# Side-chain substitutions in a nanobody against ribosomal protein L29

Our target was 50S ribosomal protein L29 from Bacillaceae.

Target sequence: MIYYLFNEKERVQLEDLLCHELIEVRALLDKAEIVGRSDMSKFRALKEKRELLLCLFYKISNNKEERLDL

Starting nanobody, numbered sequentially along the chain: QLQLVESGGGLVQAGGSMRLSCAASRNFRYYLVGWHRQAPGKQRELVAKIFRGRTDYADSVKGRFTISRDNTKNTVYLQMNSLKVEDTAVYYCAATYIVTDREYWGQGTQVTVSS

Predicted complex (target, then binder):
């Protein structure tokens, strides 16, 4: 097993990249829903990508236990 | 729950300038924030959006409007220059949480541009 250590500057940069990618994937998902079912494999791949990005975001984020009244 | 309060609207002559503010009840570090507007009888349209250091604008306002943010005040601004009568609308601030895609909206502020 290989471990990587990030300092806070590196963590912030990686978090920024993940946040921007999440926004891009959401935009692509919204576009795919409008076009319809002809791209079901692409739509499924985008959803799987979003789930992976969220997993990575939670691993790198310093936002534990933040109160969100959703 | 995120609360958004718009301010800065009013009456201004064509060619004039105005700055709108959107104050958030908490930090919006993970929120995509946008200004939208709705003129009478028209559909609501996105005017500008910002996430951290990245901005985007509707073609109709490029070069005239600037969106910016102040993280220390949890506030997003829309600087509107070279205003036209066509810019008359109710302006709304909206924030989308990037994790859940949930949207939060302000009450709106009226901008009226007179000739």
């Amino acid at each position: 097993m290989i471990y990587y250590l990030f300092n806070e500057k590196e963590r912030v940069q990686l978090e920024d990249l993940l946040c921007h990618e999440l926004i891009e994937v959401r935009a692509l998902l919204d576009k795919a829903e409008i076009v319809g079912r002809s791209d079901m494999s692409k739509f499924r791949a985008l959803k799987e990508k979003r789930e992976l990005l969220l997993c990575l975001f939670y691993k790198i984020s310093n936002n534990k236990e933040e109160r969100l009244d959703l | 729950q995120l609360q958004l309060v718009e301010s800065g609207g009013g009456l201004v002559q064509a060619g004039g300038s105005m700055r709108l503010s959107c104050a958030a009840s908490r930090n919006f570090r993970y929120y995509l924030v946008g200004w939208h507007r709705q003129a009478p009888g028209k559909q609501r349209e996105l005017v500008a959006k910002i996430f951290r250091g990245r901005t985007d604008y509707a073609d109709s306002v490029k070069g005239r409007f600037t969106i910016s943010r102040d993280n220390t005040k949890n506030t997003v601004y829309l600087q509107m220059n070279s205003l036209k009568v066509e810019d008359t609308a109710v302006y709304y601030c909206a924030a989308t949480y990037i994790v859940t895609d949930r949207e939060y909206w302000g009450q709106g502020t009226q901008v009226t541009v007179s000739s």

Every structure and binding outcome here was computed rather than measured.

## 1. Positions 54 and 102

We began with arginine 54 to lysine and arginine 102 to proline in the binder, and the predicted complex was far less stable. In the parent, Arg54 had hydrogen-bonded to target His20, and Arg102 to the backbone of target Leu70. The variant could not be placed reliably, leaving no new contacts to inspect. Proline may have distorted the CDR3 loop, but we kept the parent without knowing the cause.

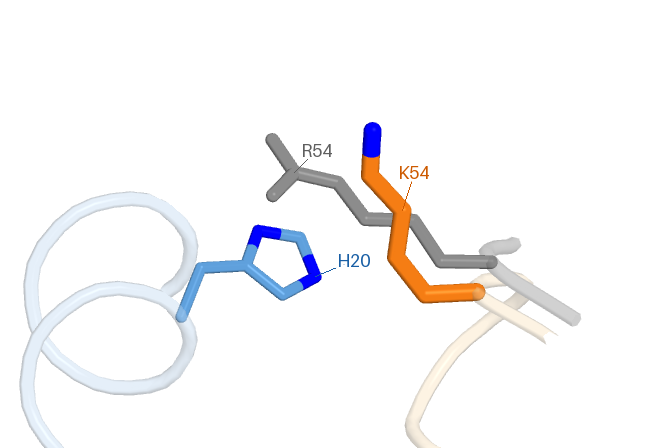
Arginine 54 to lysine beside target His20, with the old side chain gray, the new one orange and the target blue. Only one of the repeated predictions is pictured each time, with dashes for its possible hydrogen bonds; the description keeps to bonds found in a majority of the models.

## 2. Positions 97 and 98

The variant with tyrosine 97 to tryptophan and isoleucine 98 to leucine was built from the same parent, and was predicted to be a much weaker binder. Tyr97 had rested against target Leu68 and Leu70, and Ile98 against target Cys19 and Ile23. No trustworthy arrangement emerged. Both substitutions preserved hydrophobic character, so shape may have been the trouble.

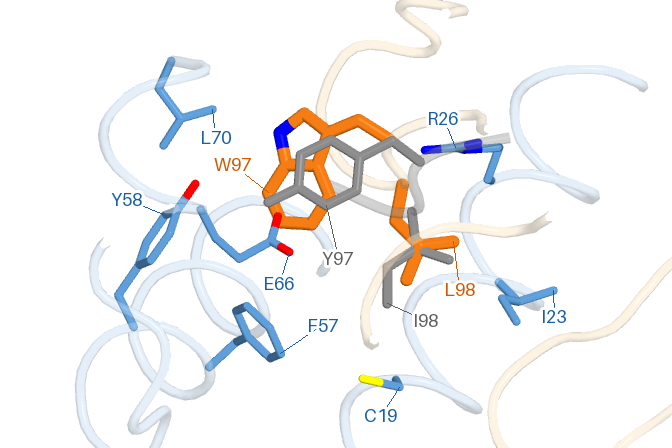
Tyrosine 97 to tryptophan and isoleucine 98 to leucine, near target Cys19, Ile23 and Leu70.

## 3. Positions 98 and 102

With isoleucine 98 to leucine and arginine 102 to phenylalanine, modelled binding worsened sharply. Again, the binder found no convincing position. Phenylalanine could not offer arginine's side-chain hydrogen bond to target Leu70. You might also suspect leucine, which branches farther from the backbone than isoleucine, but it was never tested alone.

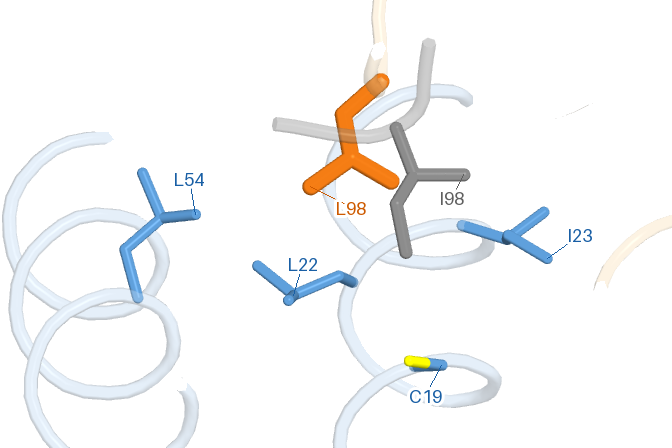
Isoleucine 98 to leucine among target Cys19, Leu22, Ile23 and Leu54.

## 4. Positions 97 and 99

Once the binder acquired tyrosine 97 to histidine and valine 99 to threonine, the predicted complex was more stable. Where Tyr97 had simply leaned on target leucines, His97 hydrogen-bonded to the backbone of target Glu66 and Asp69 and lay along Arg67 to Asp69. Thr99 kept valine's contacts with target Arg50, Leu54 and Phe57, and added a hydrogen bond to the backbone of target Arg67.

Threonine is roughly valine's shape with a hydroxyl, and these compact polar groups probably suited the exposed backbone near the target's C terminus. Both substitutions went into the new parent.

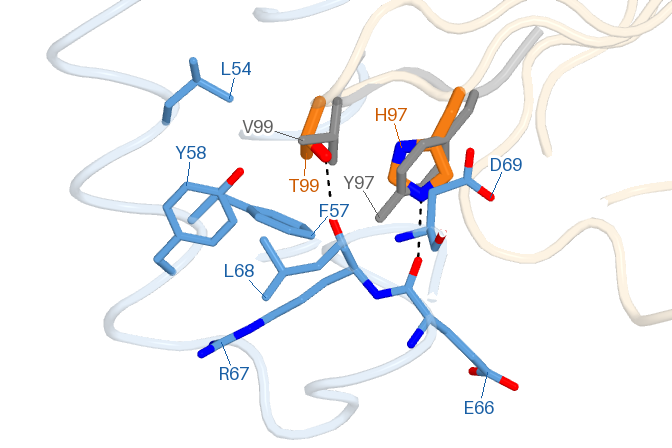
Tyrosine 97 to histidine and valine 99 to threonine, with target Leu54, Phe57 and Glu66 to Asp69.

## 5. Positions 99 and 101

From that parent came threonine 99 to isoleucine with aspartate 101 to serine, a far weaker binder by prediction. Ile99 still touched target Leu54 and Phe57, but had no hydroxyl for the Arg67 backbone. Asp101 had formed salt bridges with target Arg26 and Arg50, whereas Ser101 managed only a hydrogen bond to target Arg26. Either loss could have mattered.

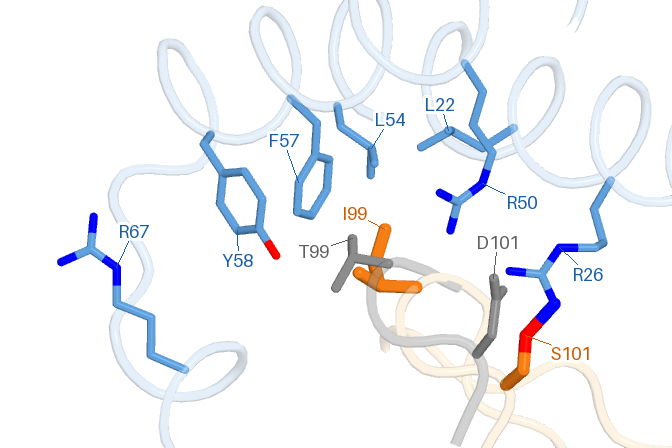
Threonine 99 to isoleucine and aspartate 101 to serine, with target Arg26, Arg50, Phe57 and Arg67.

## 6. Positions 30 and 54

Predicted binding with tyrosine 30 to leucine and arginine 54 to asparagine worsened. Consider how much Tyr30 had done in CDR1: it hydrogen-bonded to target Glu15, Ser61 and Asn63, and covered a surface including Cys19, Phe57, Glu66 and Arg67. Leu30 reached only target Phe57. Since Asn54 preserved the contacts with target His20, the missing tyrosine seemed the likelier cause.

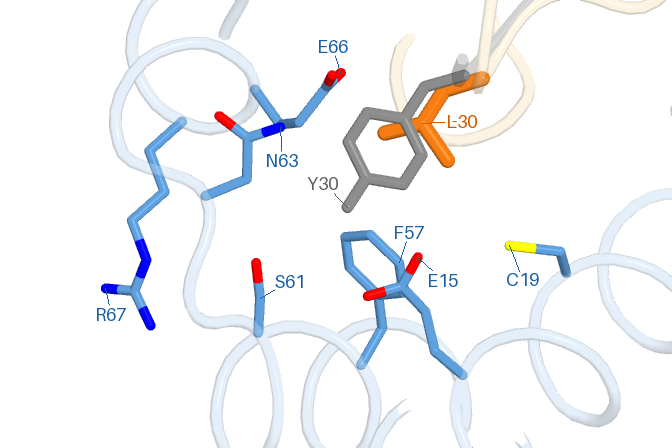
Tyrosine 30 to leucine, facing target Glu15, Cys19, Phe57 and Arg67.

## 7. Positions 30 and 31

Given tyrosine 30 to glutamine and tyrosine 31 to valine, the modelled complex became much less stable. Gln30 retained the hydrogen bond to target Glu15 and contact with Glu66, but left Cys19 and Phe57 behind. Val31 lost tyrosine's hydrogen bond to target Asp69 and found no lasting partner. Polarity at position 30 may have been insufficient without a broad ring.

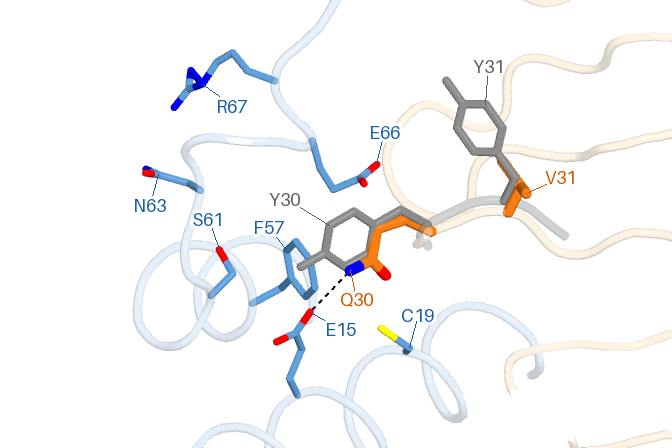
Tyrosine 30 to glutamine and tyrosine 31 to valine, near target Glu15, Phe57 and Glu66.

## 8. Positions 31 and 52

The variant carrying tyrosine 31 to phenylalanine and arginine 52 to tyrosine was computed to bind far more weakly. Without its hydroxyl, Phe31 lost the hydrogen bond to target Asp69 and merely grazed the surface. In CDR2, Tyr52 rested on target Asp16, where Arg52 had made salt bridges to Glu15 and Asp16. Both substitutions deprived acidic residues of partners, a plausible explanation.

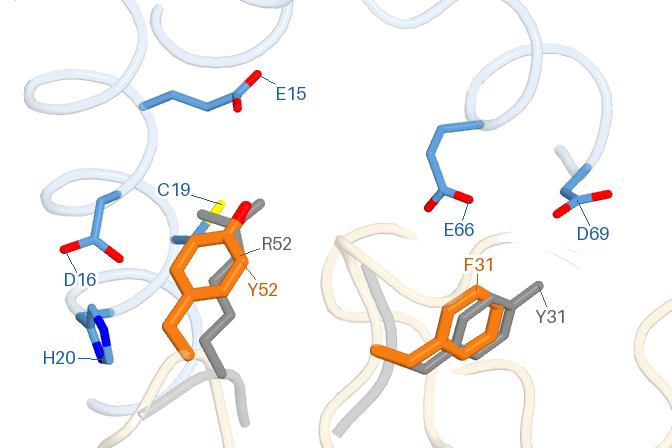
Tyrosine 31 to phenylalanine and arginine 52 to tyrosine, with target Glu15, Asp16 and Asp69.

## 9. Positions 54 and 98

With arginine 54 to lysine and isoleucine 98 to valine, predicted binding improved. Lys54 stayed against target His20 but gave up the hydrogen bond, and Val98 kept isoleucine's contacts with target Cys19 and Ile23. Elsewhere, binder Arg29 gained a salt bridge to target Glu15 while approaching the like-charged target Arg11.

These contacts did not clearly explain the gain, although the smaller valine may have let the loop settle more easily. This variant became the parent.

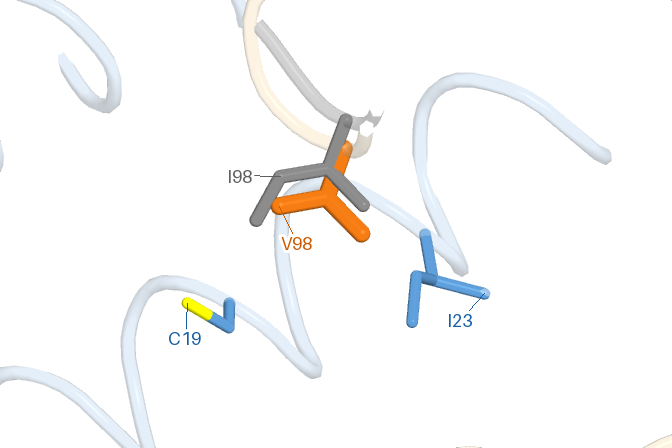
Isoleucine 98 to valine beside target Cys19 and Ile23.

## 10. Positions 30 and 97

When the binder took on tyrosine 30 to histidine and histidine 97 to tyrosine, the computed complex was far less stable. His30 held on to target Glu15 and Phe57 but lost Cys19, Glu66 and Arg67. Tyr97 made no persistent contact where histidine had bonded to the target's Glu66 backbone, and binder Thr99 lost its bond to target Arg67. The hold on the target's tail had apparently loosened.

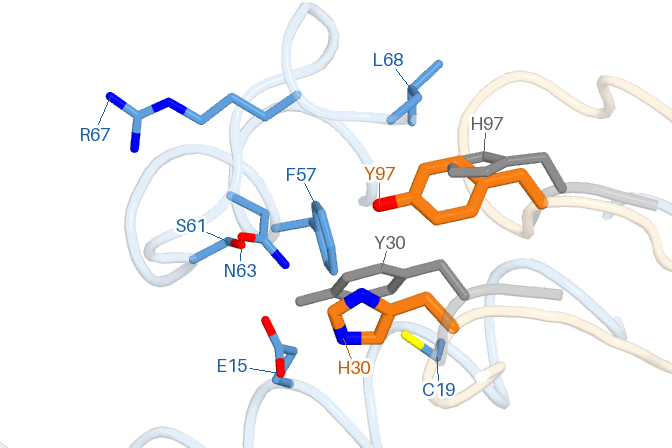
Tyrosine 30 to histidine and histidine 97 to tyrosine, with target Glu15, Phe57 and Arg67.

## 11. Positions 97 and 100

Building histidine 97 to arginine and threonine 100 to lysine into the parent gave a much weaker predicted binder. Arg97 exchanged histidine's bond to the target backbone for salt bridges with target Glu66 and Asp69. Lys100 lost threonine's contact with target Leu68, and the loop's backbone now bonded to target Arg26. CDR1 also lost contacts with target Glu66 and Leu70, suggesting that the new salt bridges came at the expense of overall fit.

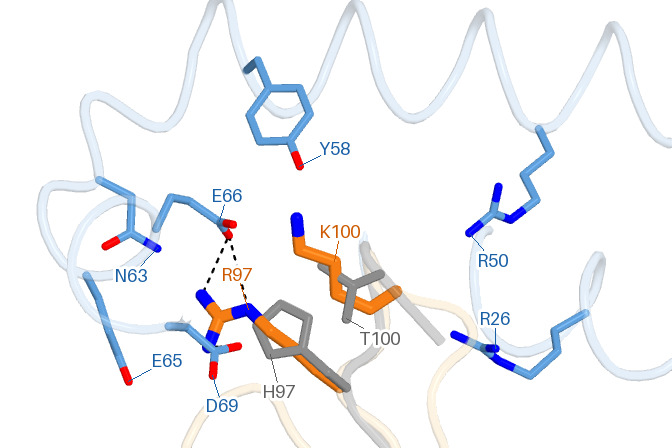
Histidine 97 to arginine and threonine 100 to lysine, near target Arg26, Glu66 and Asp69.

## 12. Positions 29 and 102

Modelled binding with arginine 29 to asparagine and arginine 102 to asparagine held about level. Asn29 surrendered salt bridges to target Glu15 and Glu66, but also removed a positive charge near target Arg11, and those effects perhaps offset each other. Asn102 replaced a salt bridge to target Asp69 with a hydrogen bond. We stayed with the parent.

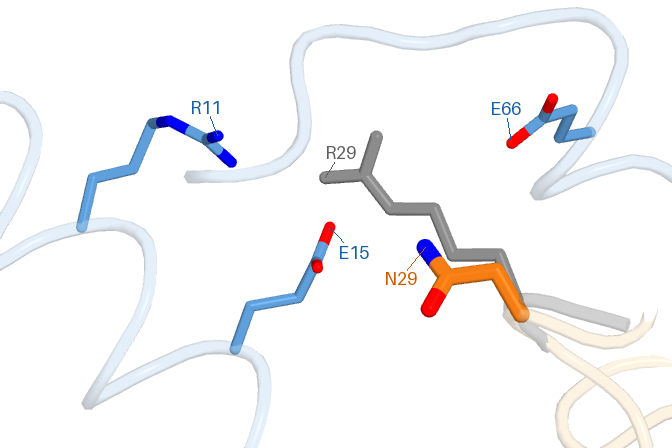
Arginine 29 to asparagine among target Arg11, Glu15 and Glu66.

## 13. Positions 30 and 101

After tyrosine 30 to isoleucine and aspartate 101 to serine, the complex was expected to be less stable. Ile30 still lay against target Cys19, Phe57 and Glu66, but could not hydrogen-bond to Glu15. Ser101 scarcely reached target Arg26 and Arg50, aspartate's former salt-bridge partners. The remaining packing apparently could not make up for these polar losses.

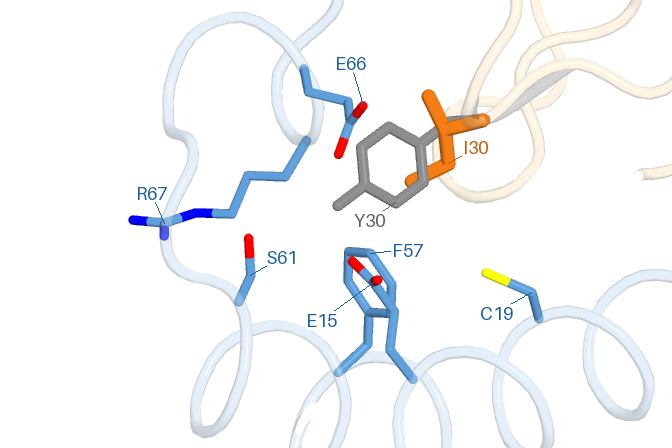
Tyrosine 30 to isoleucine, with target Glu15, Cys19, Phe57 and Glu66.

## 14. Positions 30 and 101 again

The variant with tyrosine 30 to threonine and aspartate 101 to glutamine was predicted to be the weaker binder by far. Its placement was too uncertain to read contacts from. We could only infer a cost from removing the ring against target Phe57, the charge facing target Arg26 and Arg50, or both.

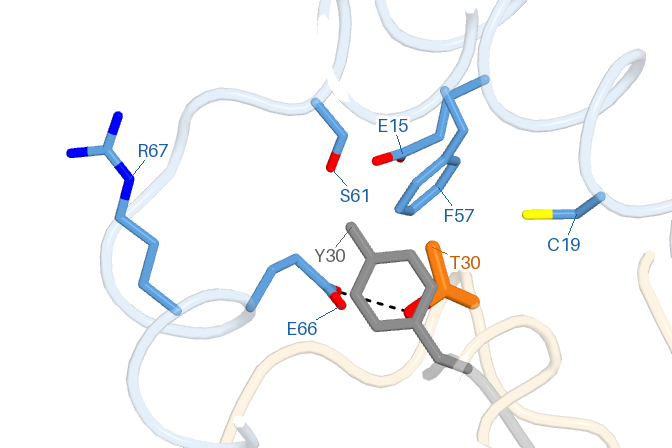
Tyrosine 30 to threonine, with target Glu15, Cys19 and Phe57.

## 15. Positions 98 and 100

With valine 98 to phenylalanine and threonine 100 to arginine, computed binding fell steeply. Val98 had sat against target Cys19 and Ile23, and Thr100 against target Leu68, but their replacements yielded no dependable structure. Phenylalanine may have crowded the helix, or arginine may have been repelled by the target's nearby arginines.

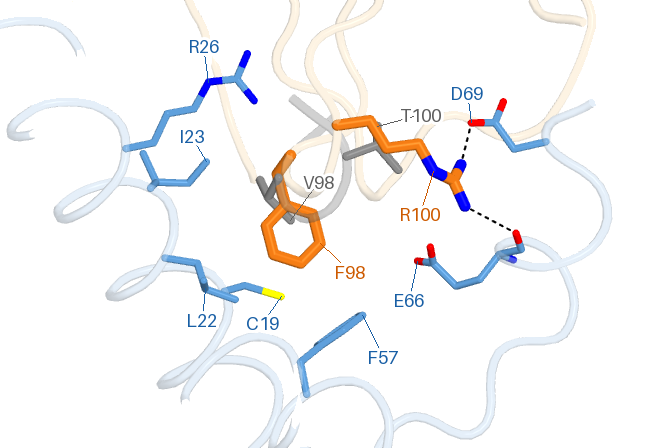
Valine 98 to phenylalanine and threonine 100 to arginine, near target Cys19, Ile23 and Arg26.

## 16. Positions 26 and 97

When the binder acquired arginine 26 to isoleucine and histidine 97 to tyrosine, the predicted complex was much less stable. Binder Arg26 had made a salt bridge to target Asp69 and a hydrogen bond to the Leu70 backbone, whereas Ile26 engaged nothing consistently. Tyr97 bonded to target Asn63 instead of the Glu66 backbone, and binder Tyr30 lost target Glu66 and Arg67. Once more, the tail seemed to have slipped.

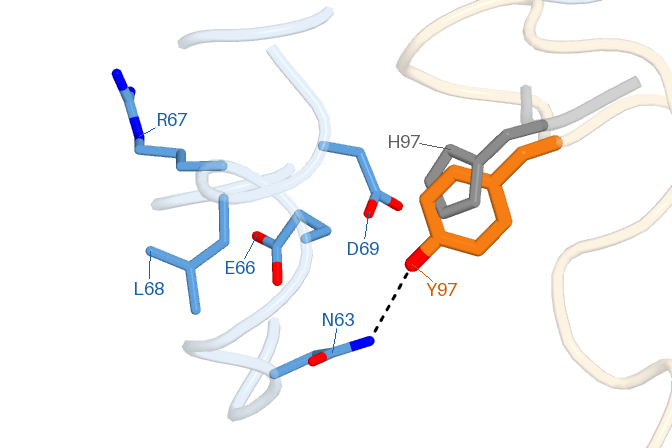
Histidine 97 to tyrosine beside target Asn63 and Glu66 to Asp69.

## What this target wanted

The best design was variant 9, which combined tyrosine 97 to histidine, valine 99 to threonine, arginine 54 to lysine and isoleucine 98 to valine. It was predicted to bind far better than the starting nanobody, with moderate confidence in its interface.

Its sequence: QLQLVESGGGLVQAGGSMRLSCAASRNFRYYLVGWHRQAPGKQRELVAKIFRGKTDYADSVKGRFTISRDNTKNTVYLQMNSLKVEDTAVYYCAATHVTTDREYWGQGTQVTVSS

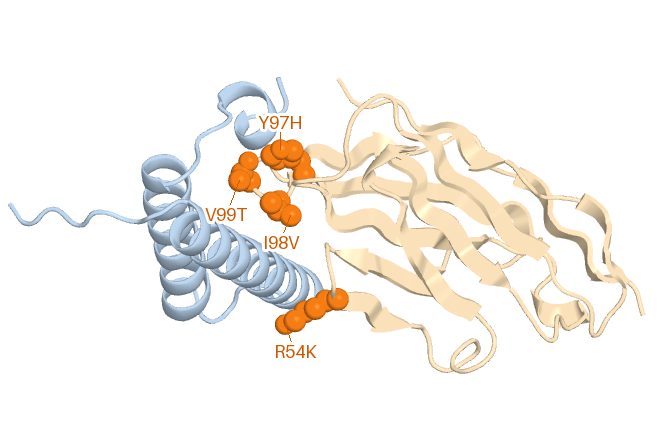
The whole final complex, with the target pale blue, the binder pale orange and the substituted side chains as orange spheres.

So what did we learn? Substitutions came in pairs, so individual preferences remained inferences. At the center, the predictions favored binder Tyr30, with a ring for target Cys19 and Phe57 and a hydroxyl for Glu15, together with a small branched residue at 98 against target Cys19 and Ile23. Along the target's tail, they favored His97 and Thr99 as compact partners for the backbone, supported by binder Arg26 and Tyr31 at target Asp69. They also favored complementary charges: binder Asp101 facing target Arg26 and Arg50, and binder Arg52 facing target Glu15 and Asp16.

Binder positions 29 and 102 tolerated asparagine, and 54 tolerated lysine. The predictions went against variants that replaced Tyr30, neutralized Asp101 or Arg52, put leucine at 98, or brought bulkier side chains into positions 97 to 100.